Side-chain swaps in a nanobody against a Blepharisma stoltei globin

This site on the Blepharisma stoltei globin posed a problem of mixed chemistry. Its largely helical surface placed aromatic and aliphatic side chains among several glutamates, so a binder had to cover nonpolar patches while leaving charged groups with water or a hydrogen-bond partner. All structures and binding effects described here were computed, and none was measured at the bench.

Target sequence: MLYRYGNIEFWNHAIVILHEKLRSDPTLRHYFERRTPSEVQSINFAILKAGLGYADDNYEEVLKYAHQDRGITQDHMTRFITYLRQTLYEVGIEPEDINIIIGRISEYTPYIVDE

Starting nanobody (VHH): QVQLVESGGGLVQAGGSLRLSCTASGRTSSIRSMAWFRQAPGKEREFLATVHLVVGSTYYMDSVKGRFTISRDKGKNTVYLQMDSLKPEDTAVYYCTAIGSDPDEPKYWGQGTQVTVSS

The two are predicted to dock like this:
């Protein structure tokens, strides 16, 4: 998947668009605004690692530890998934690949959401 | 509905330059990204470059990075592909595409413009 649409630069292009959508949603933006470049890079890498299928067997625990007690609801996760799907569509990723990426990300929902 | 019209194709010698234009009409405010593809005879259609019209982010395939530049006018109705250092293998029909905000809408395609690079 990573190389089907080019290289890491393509996926970084998609992530830039995703962050603009996330920062534009008043319900979500406080999770993503005012981040250092290093924090942004870590967030971006985590999204790509999970979505492209490069996460290892204990990544669920990493995500749980990173997201616990942050007040993340099912509604927040649903909004994130919606923006991710829109972004992948807008950058020209084929629907079948979009569904694969969304499916992978969605499986982490129980480890991210507090509710 | 969106209609796309490409122009600027033609014959050029290797090492030369061309600038392609793509003008959108119709419901252009719904467009989120525009891209260039090409197709040489007997080959699969190849993605080249894209620009997101709201964010401004661009991406280029390695085969054209550094030689081709995608850009847009401030009105968001016209996208350009500046093609420099052209090679015979760049010979193809070049297509402009547009993707809107609604994933249930089809991807829009222009009719294409021929670029021929002679050695």

Residues are numbered sequentially along each chain, without an antibody numbering scheme. Every swap was made in the binder, and each variant was built from and compared with the current lead, initially the starting nanobody.

Variant 1. R32T/S33K changed CDR1, where Arg32 lay against target Glu90 and Ser33 hydrogen-bonded to that residue's backbone. Predicted binding under these swaps was severely impaired. No reliable binding arrangement emerged. Lysine may have been too long to replace serine's short-range bond, but its effect could not be separated from the loss of arginine.

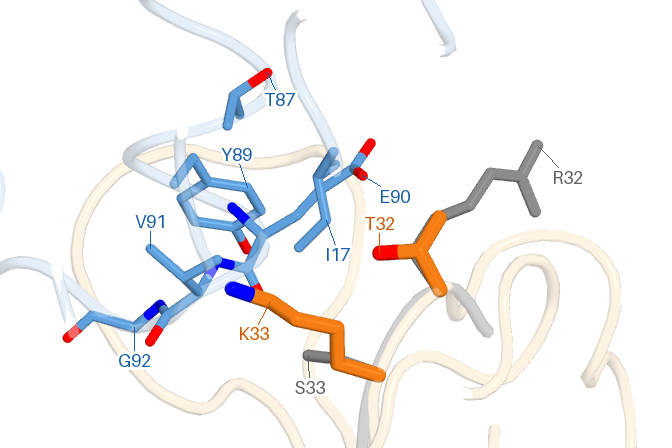
R32T/S33K laid onto the earlier design's pose near target Tyr89, Glu90 and Val91, with old side chains gray, new ones orange and target residues blue. Dashes in these pictures mark polar contacts in a single prediction; the description keeps to bonds found in a majority of the models.

Variant 2. S33N/S57Q replaced two serines with amides. Ser33 bonded to the backbone of target Glu90, and Ser57 in CDR2 to target His13. The pair appeared highly detrimental to modelled binding, and the nanobody's placement became uncertain. Amides can also hydrogen-bond, so their extra length was a plausible cause at either position.

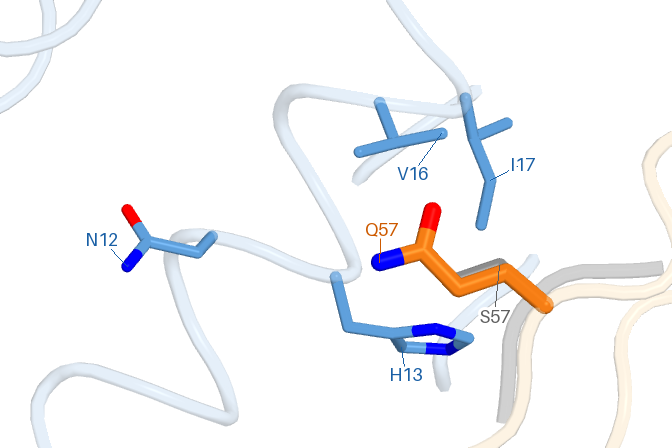
S57Q laid onto the earlier design's pose beside target Asn12, His13, Val16 and Ile17.

Variant 3. V55F/G100M enlarged Val55 in CDR2, which rested on target Ile17 and Glu20, and Gly100 in CDR3, which only grazed target Tyr89 and Glu90. With these swaps, recognition of the target was predicted to deteriorate sharply. The model gave no trustworthy contacts, though either larger side chain might have crowded the interface.

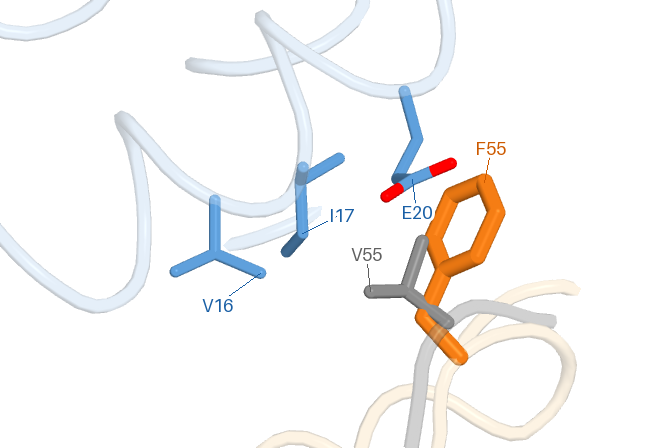
V55F with target Val16, Ile17 and Glu20.

Variant 4. S57A/Y59W altered CDR2, where Ser57 bonded to target His13 and Tyr59 lay across target Glu9, Phe10 and His13. Computed binding was greatly impaired, with no well-defined complex. Losing the serine hydroxyl, fitting in the wider indole ring, or both could have been responsible.

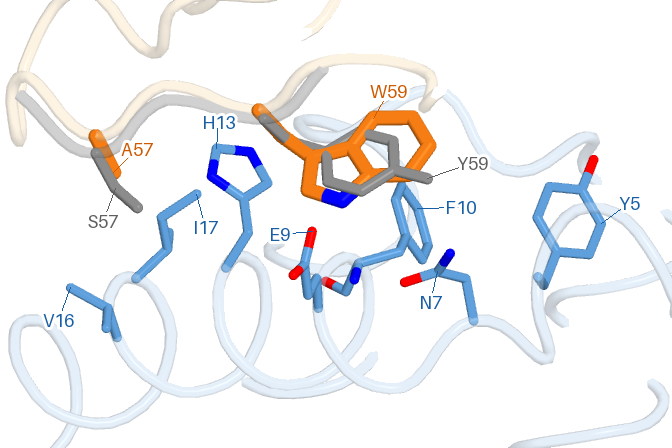
S57A/Y59W near target Glu9, Phe10 and His13.

Variant 5. I99L/P103Y changed two CDR3 residues that touched target Tyr89, with Ile99 also reaching target Glu90. The combination appeared very harmful to predicted binding. The nanobody could not be placed with confidence. Different branching at 99 or the exchange of a rigid proline for a large aromatic may have disturbed the loop.

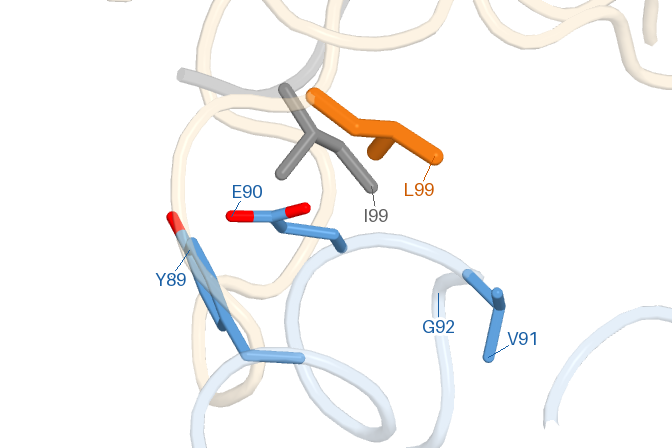
I99L laid onto the earlier design's pose beside target Tyr89, Glu90, Val91 and Gly92.

Variant 6. I99Y alone put a phenol ring where isoleucine had met target Tyr89 and Glu90. Recognition was expected to deteriorate steeply, and no dependable arrangement was found. Tyrosine apparently did not fit with the rest of the binder as it then stood, although there were no contacts to show why.

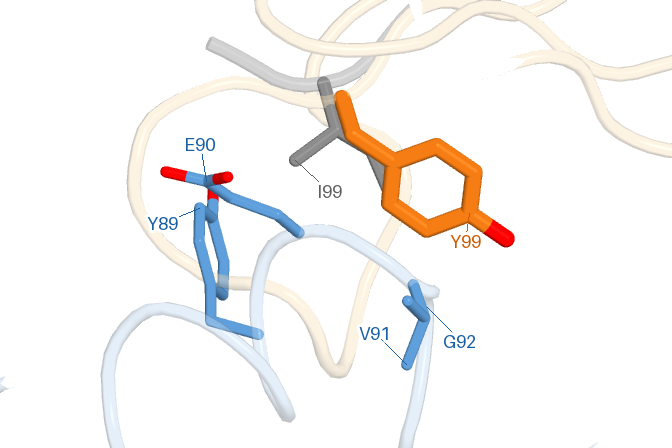
I99Y laid onto the earlier design's pose near target Tyr89, Glu90, Val91 and Gly92.

Variant 7. P103R/E105D changed two CDR3 contacts with target Tyr89, the packing of Pro103 and a backbone hydrogen bond from Glu105. Predicted binding was essentially preserved, and the swaps were not carried forward. Arg103 touched target Tyr89 and Arg85, where repulsion between like charges may have offset the added packing. Asp105 kept the backbone bond, which did not call for a particular side chain.

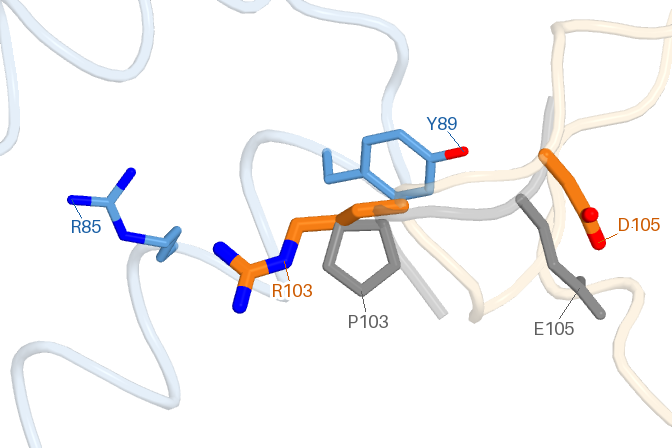
P103R/E105D with target Arg85 and Tyr89.

Variant 8. D102N removed the charge from a CDR3 aspartate that had only brushed target Tyr89. The swap appeared largely inconsequential for computed binding and was not retained. Asn102 made a backbone hydrogen bond to target Tyr89, which perhaps did little more than replace a bond to water.

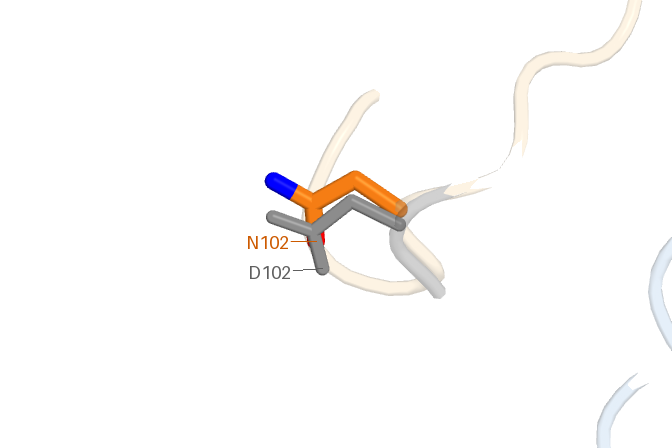
D102N, with no target residue close enough to be drawn.

Variant 9. T50V/D102E exchanged a hydroxyl for a methyl in CDR2's Thr50, which sat against target His13, and lengthened Asp102 at the fringe of target Tyr89. Modelled recognition deteriorated drastically, leaving no credible complex. The threonine's polarity may have mattered beside histidine, or the longer acid may have approached the target's glutamates; neither swap was tested alone.

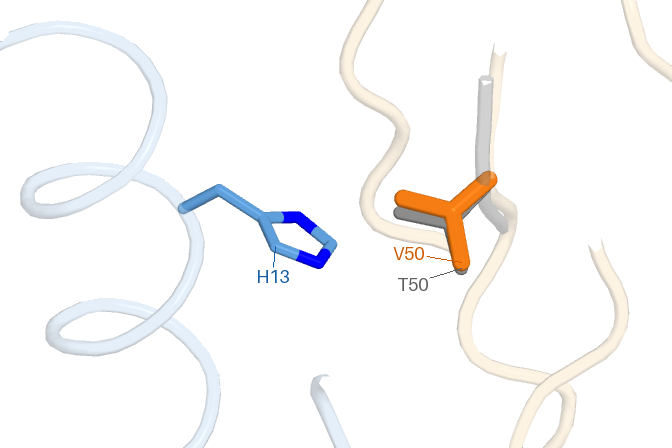
T50V with target His13.

Variant 10. P106G replaced a CDR3 proline that had no consistent contact with the target. Predicted binding under this swap was improved, and the variant became the current lead. Gly106 formed a backbone hydrogen bond to target Tyr89, while the one from binder Glu105 disappeared. Glycine has a backbone NH and freedom of movement that proline lacks, so the loop may have met the tyrosine with less strain.

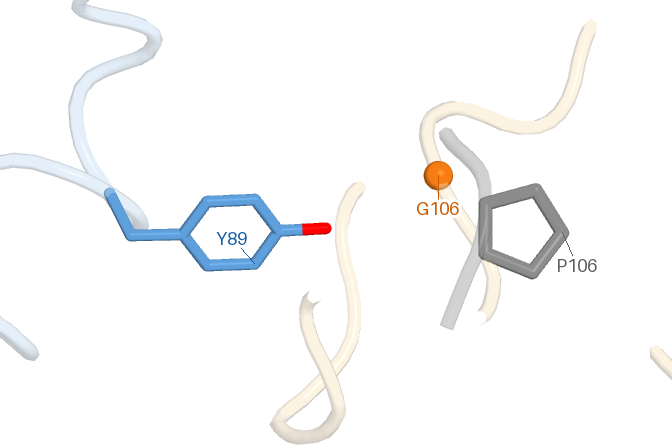
P106G with target Tyr89.

Variant 11. S57F put an aromatic ring in place of the serine bonded to target His13. It appeared strongly detrimental to modelled binding, and the nanobody had no reliable position. Phenylalanine both removed the hydroxyl and added bulk. Along with the paired glutamine and alanine swaps, this suggested a need for a small hydrogen-bonding side chain here.

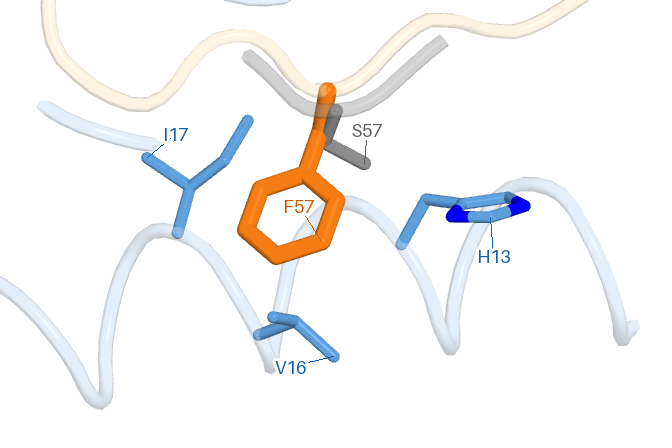
S57F with target His13, Val16 and Ile17.

Variant 12. R32Y replaced the CDR1 arginine lying against target Glu90. With this swap, recognition was predicted to deteriorate, so the current lead stayed. Tyr32 touched target Tyr89 and Glu90, and binder His52 gained packing against the latter. The backbone bond to target Tyr89 moved from binder Gly106 to Gly100. That rearrangement, or the loss of positive charge near a glutamate, may have outweighed the new packing.

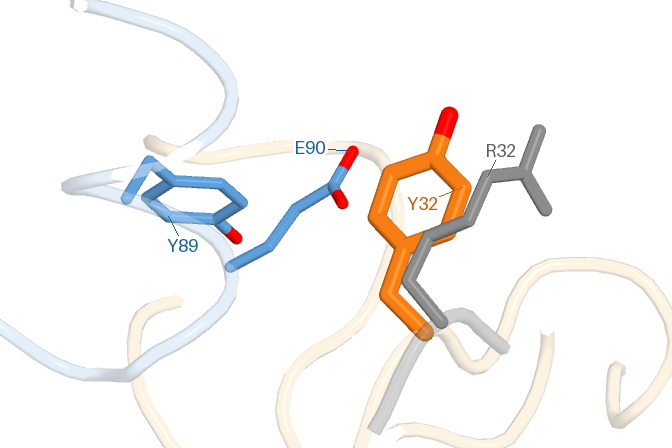
R32Y with target Tyr89 and Glu90.

Variant 13. V55L/P103V changed Val55, which contacted target Ile17 and Glu20, and Pro103, which contacted target Tyr89. Computed binding was heavily impaired, with no settled arrangement. Both positions remained nonpolar, which pointed to side-chain shape or loop geometry as the likelier cause.

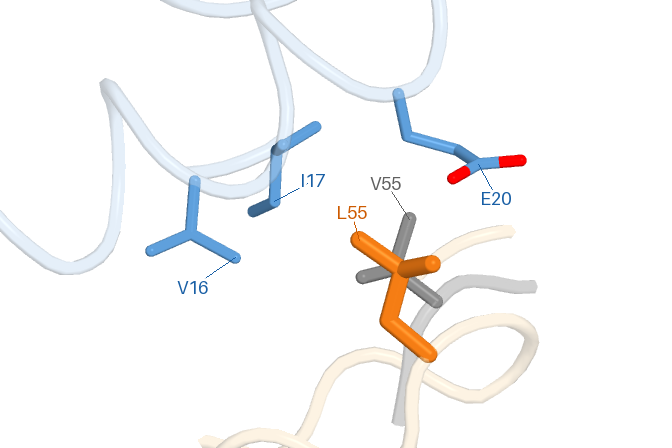
V55L with target Val16, Ile17 and Glu20.

Variant 14. H52N/D102Y replaced CDR2's His52, which leaned on target Ile17 and hydrogen-bonded to target Glu90, and Asp102, which skimmed target Tyr89. The pair appeared severely detrimental to predicted binding. Asn52 kept both of histidine's interactions, Tyr102 touched target Gln86, and the nanobody shifted on the target. The shift may have worsened the overall fit, but the contacts alone did not explain so large a loss.

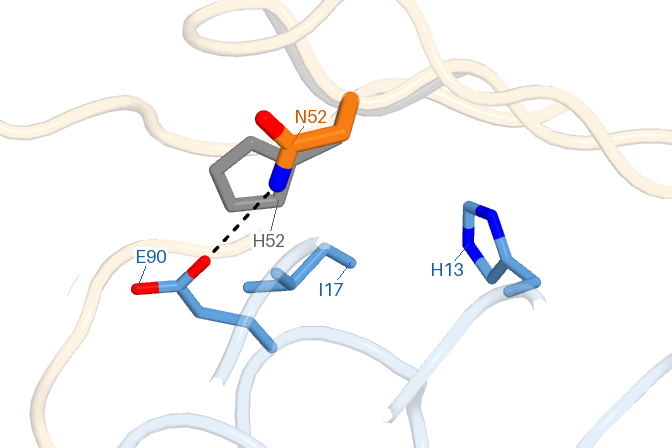
H52N with target His13, Ile17 and Glu90.

Variant 15. Y59F/E105D removed the hydroxyl from the ring covering target Glu9, Phe10 and His13, and shortened Glu105, which by then had no stable target contact. Modelled binding was improved, and this variant became the current lead. Phe59 kept the ring's contacts and added target Asn7, while binder Asp62 no longer sat close to the like-charged target Glu9. Closer packing and less repulsion were plausible reasons, though neither swap was isolated.

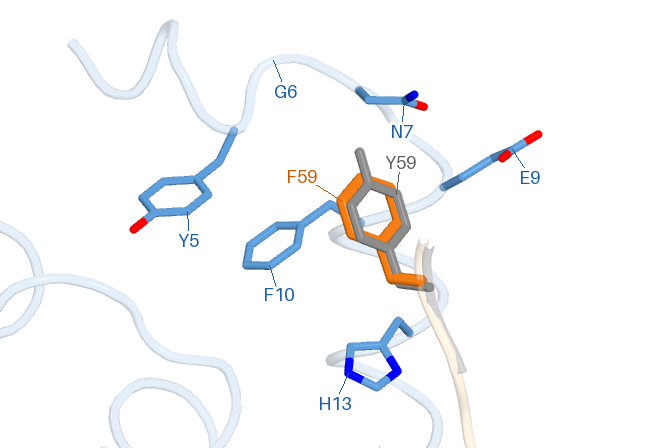
Y59F near target Asn7, Glu9, Phe10 and His13.

Variant 16. V55L alone added one carbon to the side chain resting on target Ile17 and Glu20. It appeared highly damaging to computed binding, and no convincing complex formed. Leucine could therefore have sufficed for the loss in variant 13. With the phenylalanine result in variant 3, this suggested little room beyond valine's compact, beta-branched shape.

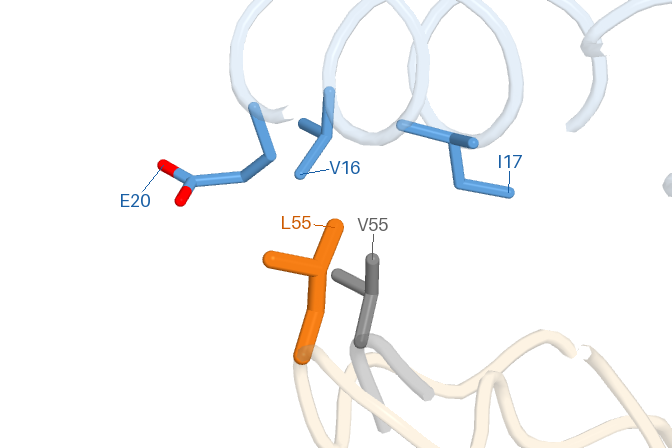
V55L beside target Val16, Ile17 and Glu20.

Variant 17. S33T/I99Y added a methyl to Ser33, which bonded to the backbone of target Glu90, and replaced Ile99, then resting on target Tyr89. Recognition was predicted to improve, and both swaps were kept. Thr33 preserved its bond, while Tyr99 lay against target Tyr89 and Glu90 and hydrogen-bonded to the backbone of target Glu90 and Gly92. Binder Met61 gained contact with target Arg4, and binder Ser101 touched target Gln86 and bonded to target Glu90. Tyrosine's ability to both pack and bond probably helped, yet I99Y alone had fared very badly in variant 6. Its value seemed to depend on Thr33, the swaps retained in between, or both.

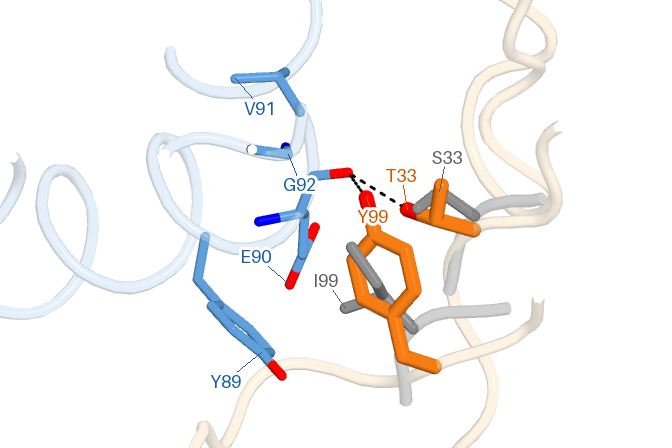
S33T/I99Y with target Tyr89, Glu90, Val91 and Gly92.

Variant 17 was the best design overall, carrying S33T/Y59F/I99Y/E105D/P106G. Its predicted binding was far better than that of the starting nanobody, and its interface was modelled with confidence.

Final sequence: QVQLVESGGGLVQAGGSLRLSCTASGRTSSIRTMAWFRQAPGKEREFLATVHLVVGSTFYMDSVKGRFTISRDKGKNTVYLQMDSLKPEDTAVYYCTAYGSDPDDGKYWGQGTQVTVSS

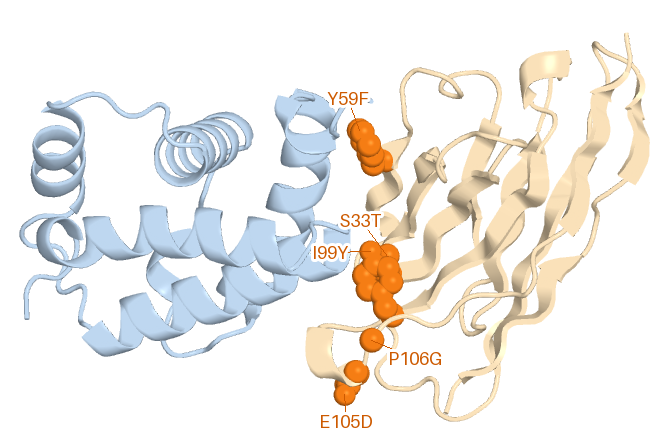
The final complex, with the target pale blue, the binder pale orange and side chains that differ from the start shown as orange spheres.

The predictions favored a binder that engaged two patches. On the helix bearing target His13 and Ile17, they favored a closely fitting CDR2: compact, nonpolar Val55, small Ser57 with its hydroxyl, and an aromatic ring at 59, best as phenylalanine in the company of Asp105. Binder Thr50 touched target His13, and binder His52 linked target Ile17 to Glu90. The framework added a salt bridge from Lys65 to target Glu9, with Phe47 and Met61 against target Arg4.

Around target Tyr89 and Glu90, the predictions favored packing combined with hydrogen bonds: positively charged Arg32, a small hydroxyl side chain at 33, tyrosine at 99 alongside Thr33 and the other retained swaps, and polar Ser101. Binder Pro103 and Lys107 covered target Tyr89. Flexible glycine was preferred to proline at 106, although its backbone bond was not among the final contacts.

The predictions argued against enlarging binder Val55, putting bulk at 57, exchanging Arg32 for tyrosine, or introducing Tyr99 alone into the starting sequence. Longer side chains at 33 and larger ones at 59, 100 or 102 were also suspect, though they were tried only in pairs.